Target, a Bet v I/major latex protein domain-containing protein from Fagales: MPVFGRLETEVAAKAPAYKFHEVNSKRIHETAKICPKYFQKIDLKEGEWGGEGSVTCWYFVIDGKAVMSREILEKVDNENQSVTYNVIGGVLKETYQSFKFIVQAIPKDEGSLVRWTLIYEKLNVDVPDPNAMLQFGTDVTAEIDAYLTQEELEKKTIA

Starting minibinder, 89 residues: MKNKIGKWVFLAQVKNISKEDFKKLKKVVEKYVDNVTWEESPKKGIKNYSGEKEVTKKEAEKLYKELEKELKKEFPQYEIKVFLFEVLQ

The site spans target strands carrying Q40, K41, Y59, V61 and M68, along with neighbouring loops and helices. Binder strand residues V9, L11, F83 and F85 lie against those strands. Binder K43 and I46 reach target Y147 and P36, respectively, while the binder's tail meets target G90. All structures and effects on binding here are computed predictions, not measurements.

## Design 1: F83->H, E86->I

Q: What happens when the binder's fourth strand takes both F83->H and E86->I?

A: The pair is predicted to impair binding. In the parent, the best design so far, F83 rests against target Q40 and V61, while E86 only grazes target M68. The mutant cannot be placed reliably on the target. Polar histidine may suit V61 less well than phenylalanine, but the mutations' effects cannot be separated.

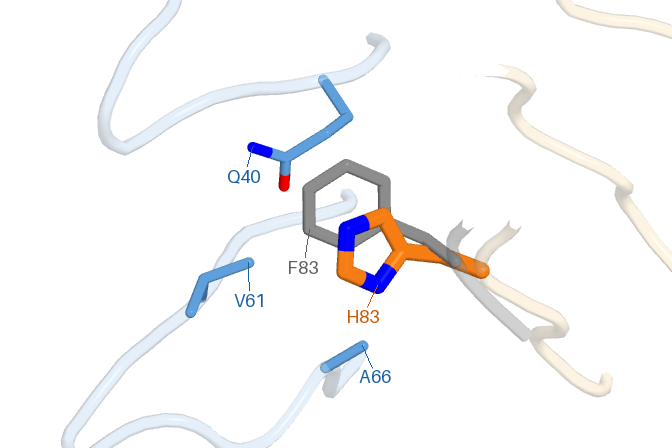
Binder F83->H, with the old side chain gray, the new one orange, and target Q40, V61 and A66 blue. Here and below, any dashes link polar atoms that lie close in one sampled model; the text goes by what most predictions agree on, which may be fewer bonds.

## Design 2: F83->D

Q: How does the binder fare with F83->D alone?

A: This mutation is predicted to impair binding. Aspartate replaces the ring covering target Q40 and V61 with a short, charged group, and the pose becomes uncertain. Lost nonpolar contact and the cost of burying a charge are plausible causes.

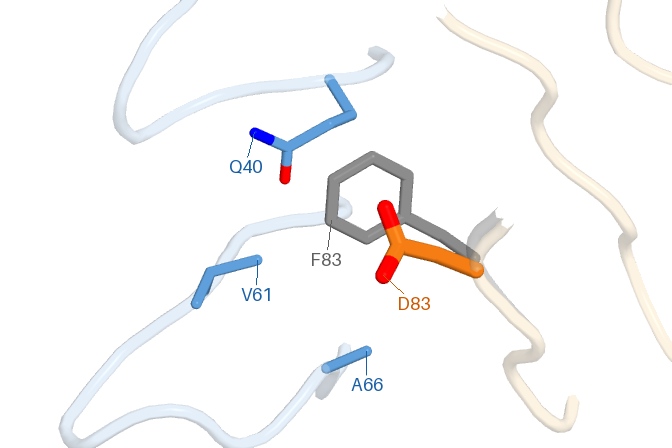
Binder F83->D, laid onto the parent's pose beside target Q40, V61 and A66.

## Design 3: E86->Y

Q: What does an aromatic ring do at binder position 86, through E86->Y?

A: It is predicted to impair binding. E86 hardly reaches target M68, and the tyrosine variant has no dependable pose, so the contacts leave this result unexplained.

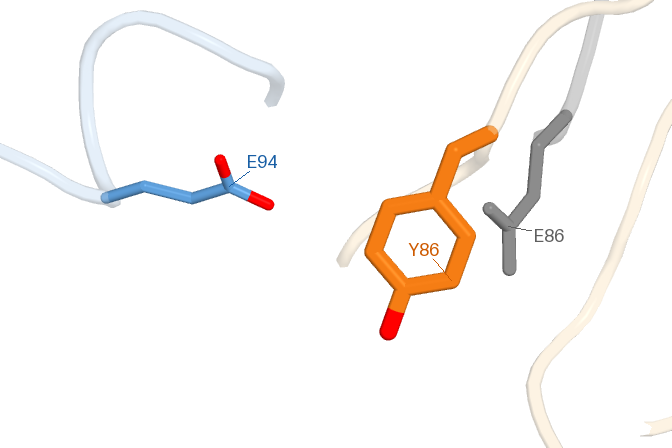
Binder E86->Y near target E94.

## Design 4: L88->I

Q: What follows from swapping isomers in the binder's tail, with L88->I?

A: The swap is predicted to impair binding, so the starting design remains the parent. L88 lies against target G90, and its backbone hydrogen-bonds to target R70. With isoleucine, the binder's placement is unclear. Branching closer to the backbone may make that arrangement harder to adopt.

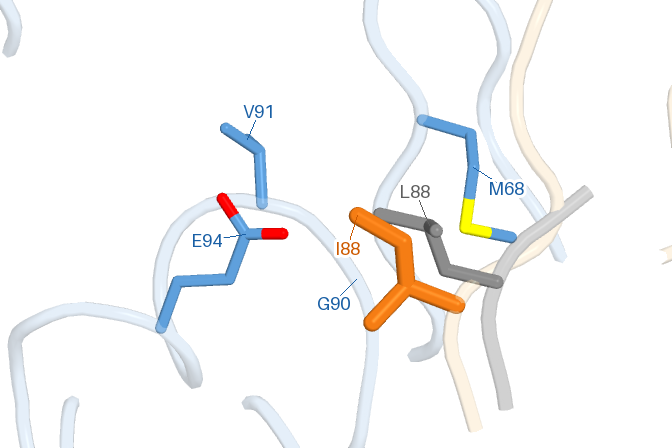
Binder L88->I with target M68, G90, V91 and E94.

## Design 5: Q89->N

Q: What if Q89->N shortens the binder's terminal side chain?

A: This is predicted to improve binding greatly, and the design becomes the parent. Both residues make the same backbone-to-backbone hydrogen bond with target G90. Elsewhere, binder S41 gains contact with target P36. A subtle resettling of the binder is possible, but the local contacts do not explain so large an effect.

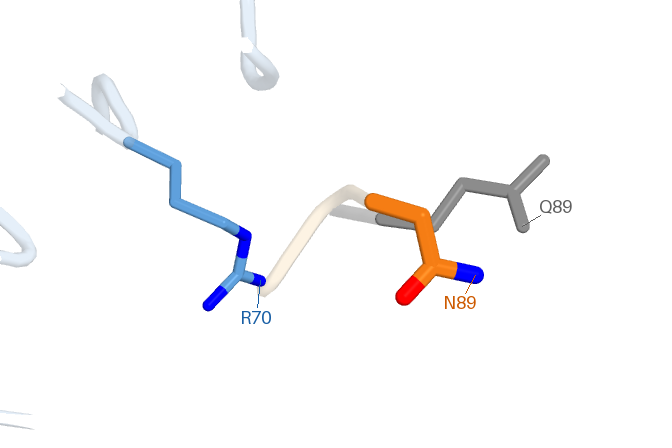
Binder Q89->N near target R70.

## Design 6: F83->L, L88->P

Q: How do binder mutations F83->L and L88->P behave together?

A: They are predicted to impair binding severely. The parent's F83 touches target Q40 and V61, and its L88 sits by target G90; the mutant has no trustworthy pose. Leucine lacks the ring's flat face, while proline restricts the backbone and removes its amide hydrogen. Either could be responsible.

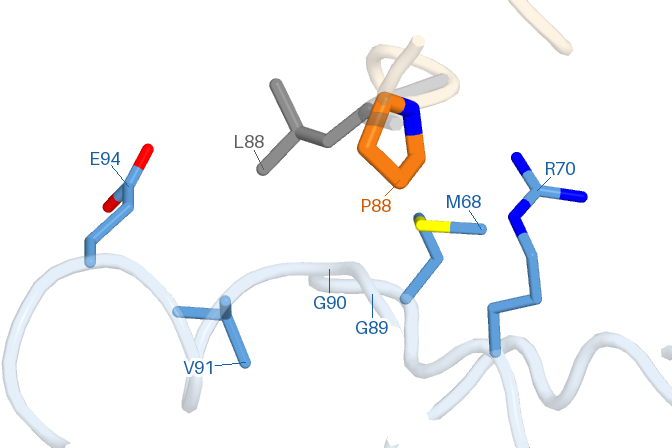
Binder L88->P, laid onto the parent's pose near target M68, R70, G90 and V91.

## Design 7: I46->L, N89->Q

Q: What is the effect of I46->L in the binder's third strand, combined with N89->Q?

A: The combination is predicted to impair binding sharply. In the parent, I46 contacts target P36 and N89 bonds to the backbone of target G90, but the mutant's position is uncertain. Undoing design 5 could account for the loss, leaving the effect of I46->L unknown.

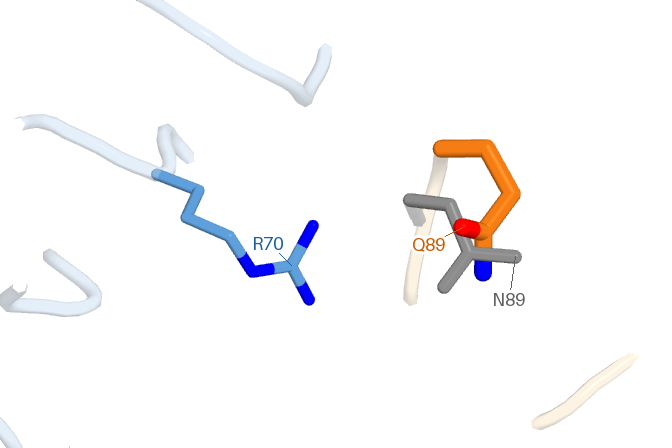
Binder N89->Q near target R70.

## Design 8: S41->A

Q: What happens when S41->A removes a hydroxyl from the binder's second strand?

A: Removing it is predicted to improve binding, and A41 is carried forward. Serine touches target K33 and P36 and hydrogen-bonds to the K33 backbone. Alanine keeps both contacts without the bond. That bond may not repay the cost of taking a hydroxyl out of water, particularly beside nonpolar P36.

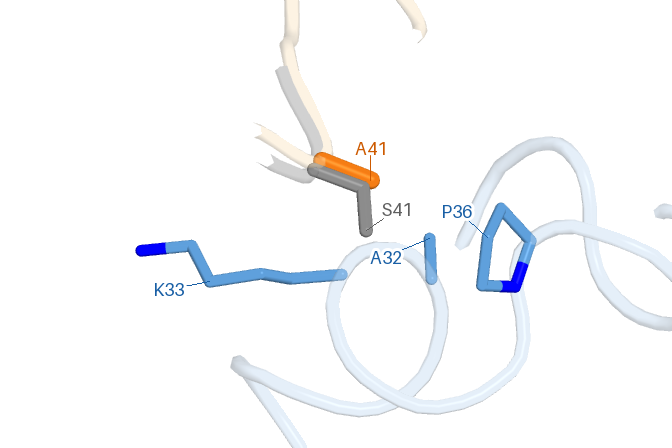
Binder S41->A with target A32, K33 and P36.

## Design 9: L11->V, V87->F

Q: How does the binder respond to L11->V together with V87->F?

A: The pair is predicted to improve binding, and both join the parent. V11 keeps leucine's contact with target Q40. Where V87 merely brushes target Y59, M68 and R70, F87 settles against target C57 and M68, whose sulfur-containing side chains suit a ring.

The tail also rearranges: binder L88 trades its backbone bond to target R70 for one to G90, and binder N89 loses its own to G90. Neither mutation can take sole credit.

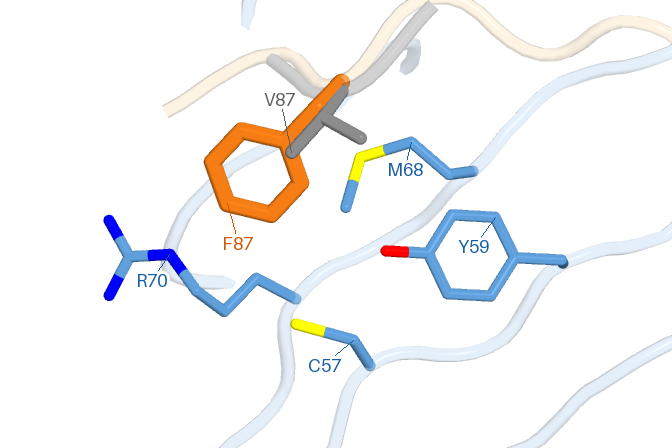
Binder V87->F with target C57, Y59, M68 and R70.

## Design 10: N48->H, E86->S

Q: What comes of the binder strand mutations N48->H and E86->S?

A: Together they are predicted to impair binding strongly. H48 hydrogen-bonds to the backbone of target Q40, a residue N48 only skims. S86, like E86, scarcely meets target M68. Meanwhile, binder L88 loses its backbone bond to target G90. Disturbing the tail may outweigh the new bond, though which mutation does so is unclear.

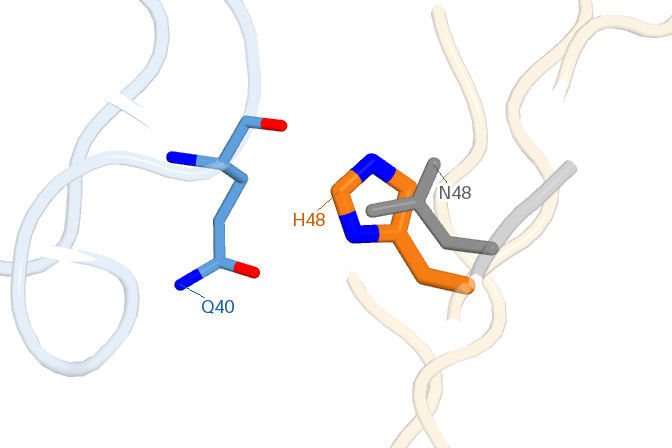
Binder N48->H beside target Q40.

## Design 11: V11->D

Q: What does V11->D do in the binder's first strand?

A: It is predicted to impair binding greatly. V11 rests on target Q40, whereas the aspartate variant finds no reliable placement. Leucine and valine both serve here, suggesting a need for nonpolar contact. Aspartate is also a poor strand former.

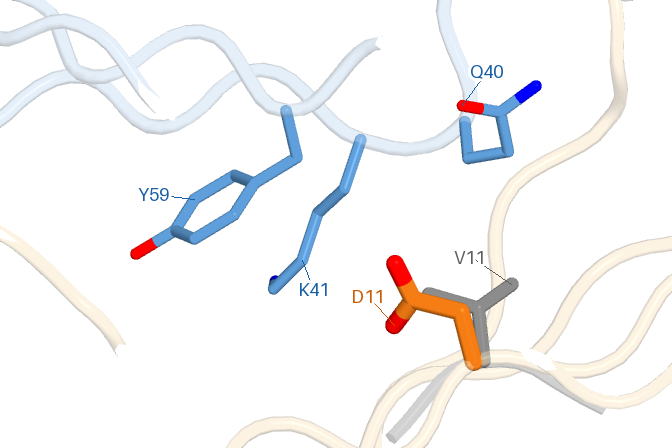
Binder V11->D, laid onto the parent's pose near target Q40, K41 and Y59.

## Design 12: L84->E, L88->N

Q: What if two binder leucines turn polar, through L84->E and L88->N?

A: This design is predicted to impair binding by a wide margin. Position 84 stays at the fringe of target A66. N88 still touches target G90 but lacks leucine's backbone bond to it. That loss may matter, although an effect of E84 on the binder's own strand cannot be excluded.

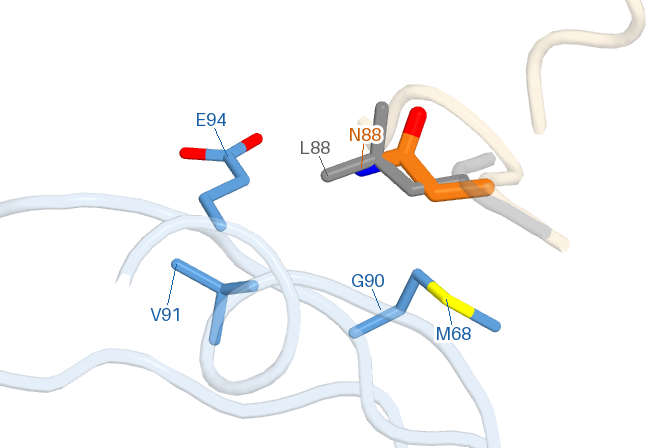
Binder L88->N with target M68, G90, V91 and E94.

## Design 13: E39->M, K43->H

Q: How do E39->M and K43->H, in the binder's second strand and following loop, fare?

A: They are predicted to improve binding, and both are kept. E39 has no lasting target contact, while M39 lies against target A32 and K33. Binder K43 touches target Y147 and forms a salt bridge with target E154. H43 gives up the bridge, keeps Y147, and adds contact with target I34, including a hydrogen bond to its backbone. A closer fit against this helix probably helps, but each mutation's share is unknown.

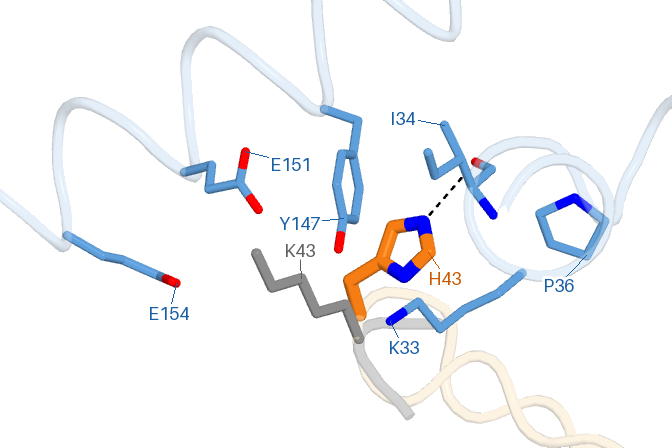
Binder K43->H with target K33, I34, Y147 and E154.

## Design 14: F87->V

Q: What happens when F87->V restores the binder's original valine?

A: Predicted binding is about unchanged, and the parent keeps F87. The ring contacts target M68; valine instead meets target Y59, and binder L88 regains its backbone bond to target R70. These arrangements seem to balance, which cautions against crediting design 9 to the ring alone.

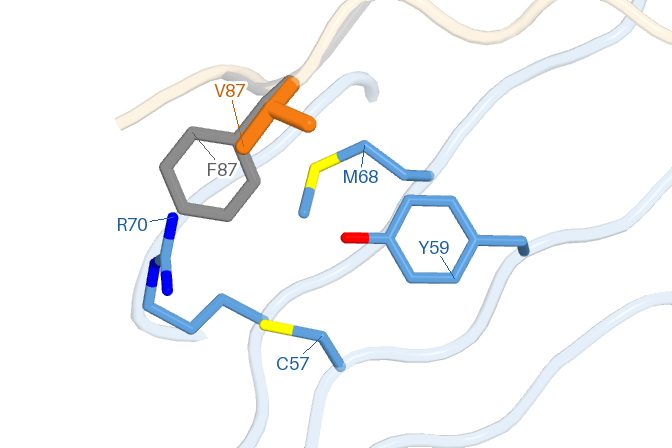
Binder F87->V with target C57, Y59, M68 and R70.

## Design 15: H43->R, K44->H

Q: What results from H43->R and K44->H in the binder's loop?

A: Binding is predicted to stay much the same, so neither is adopted. R43 leaves target I34, hydrogen-bonds to the backbone of target Y147, touches Y147, Q150 and E151, and pairs with the charge of E154. Binder H44 retains contact with target P36, while lysine's salt bridge to target E143 becomes a hydrogen bond. Binder M39 loses target K33. Gains and losses appear to cancel.

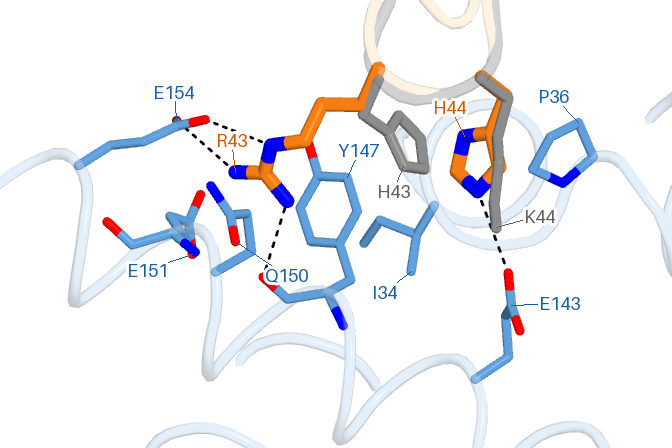
Binder H43->R and K44->H with target I34, P36, E143, Y147 and E154.

## Design 16: T37->E, H43->R

Q: What if H43->R comes with T37->E in the binder's second strand?

A: Little difference in binding is predicted, and the parent stands. T37 only brushes target K41; E37 forms a salt bridge with it but approaches negatively charged target D43, which may offset the attraction. Binder R43 again exchanges target I34 for contacts along Y147, Q150, E151 and E154, and binder M39 again loses target K33.

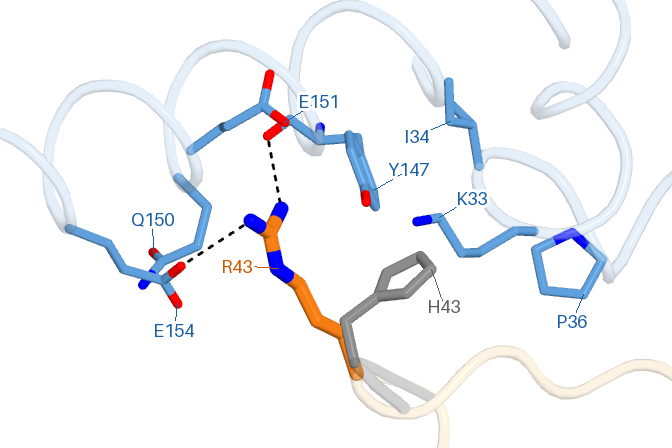
Binder H43->R with target I34, Y147, Q150, E151 and E154.

## What this target wants

The best overall is design 13: MKNKIGKWVFVAQVKNISKEDFKKLKKVVEKYVDNVTWMEAPHKGIKNYSGEKEVTKKEAEKLYKELEKELKKEFPQYEIKVFLFEFLN

It carries L11->V, E39->M, S41->A, K43->H, V87->F and Q89->N. Together these are predicted to improve binding greatly over the start, with a confidently modelled interface.

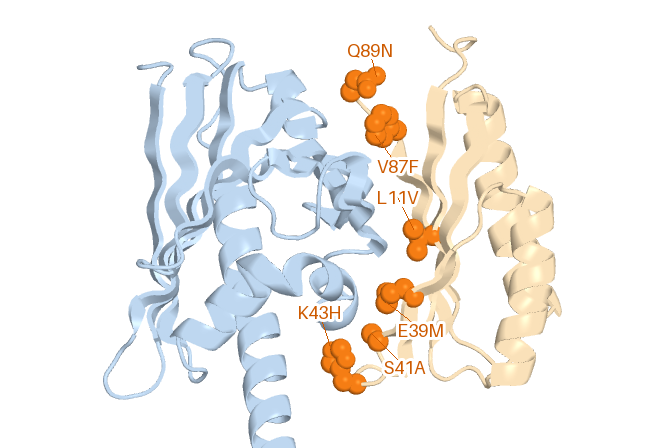
The final complex, with the target pale blue, the binder pale orange and side chains that differ from the start as orange spheres.

The predictions favor a nonpolar binder face over target Q40, K41, Y59 and V61, built from aliphatic residues at binder positions 9 and 11 and phenylalanines at 83 and 85, although 9 and 85 are never varied. Against target A32, K33, I34 and P36, they favor a small alanine at binder 41, and methionine at 39 paired with histidine at 43. Arginine at 43 does comparably in the combinations tried, and binder K44 and I46 complete the contact with target P36.

In the binder's tail, the predictions favor leucine at 88 and asparagine at 89, and accept phenylalanine or valine at 87. They argue against aspartate at 11 or 83, tyrosine at 86 and isoleucine at 88. An added hydrogen bond or salt bridge does not by itself ensure better predicted binding, so each should be weighed against the contacts it displaces and the charges nearby.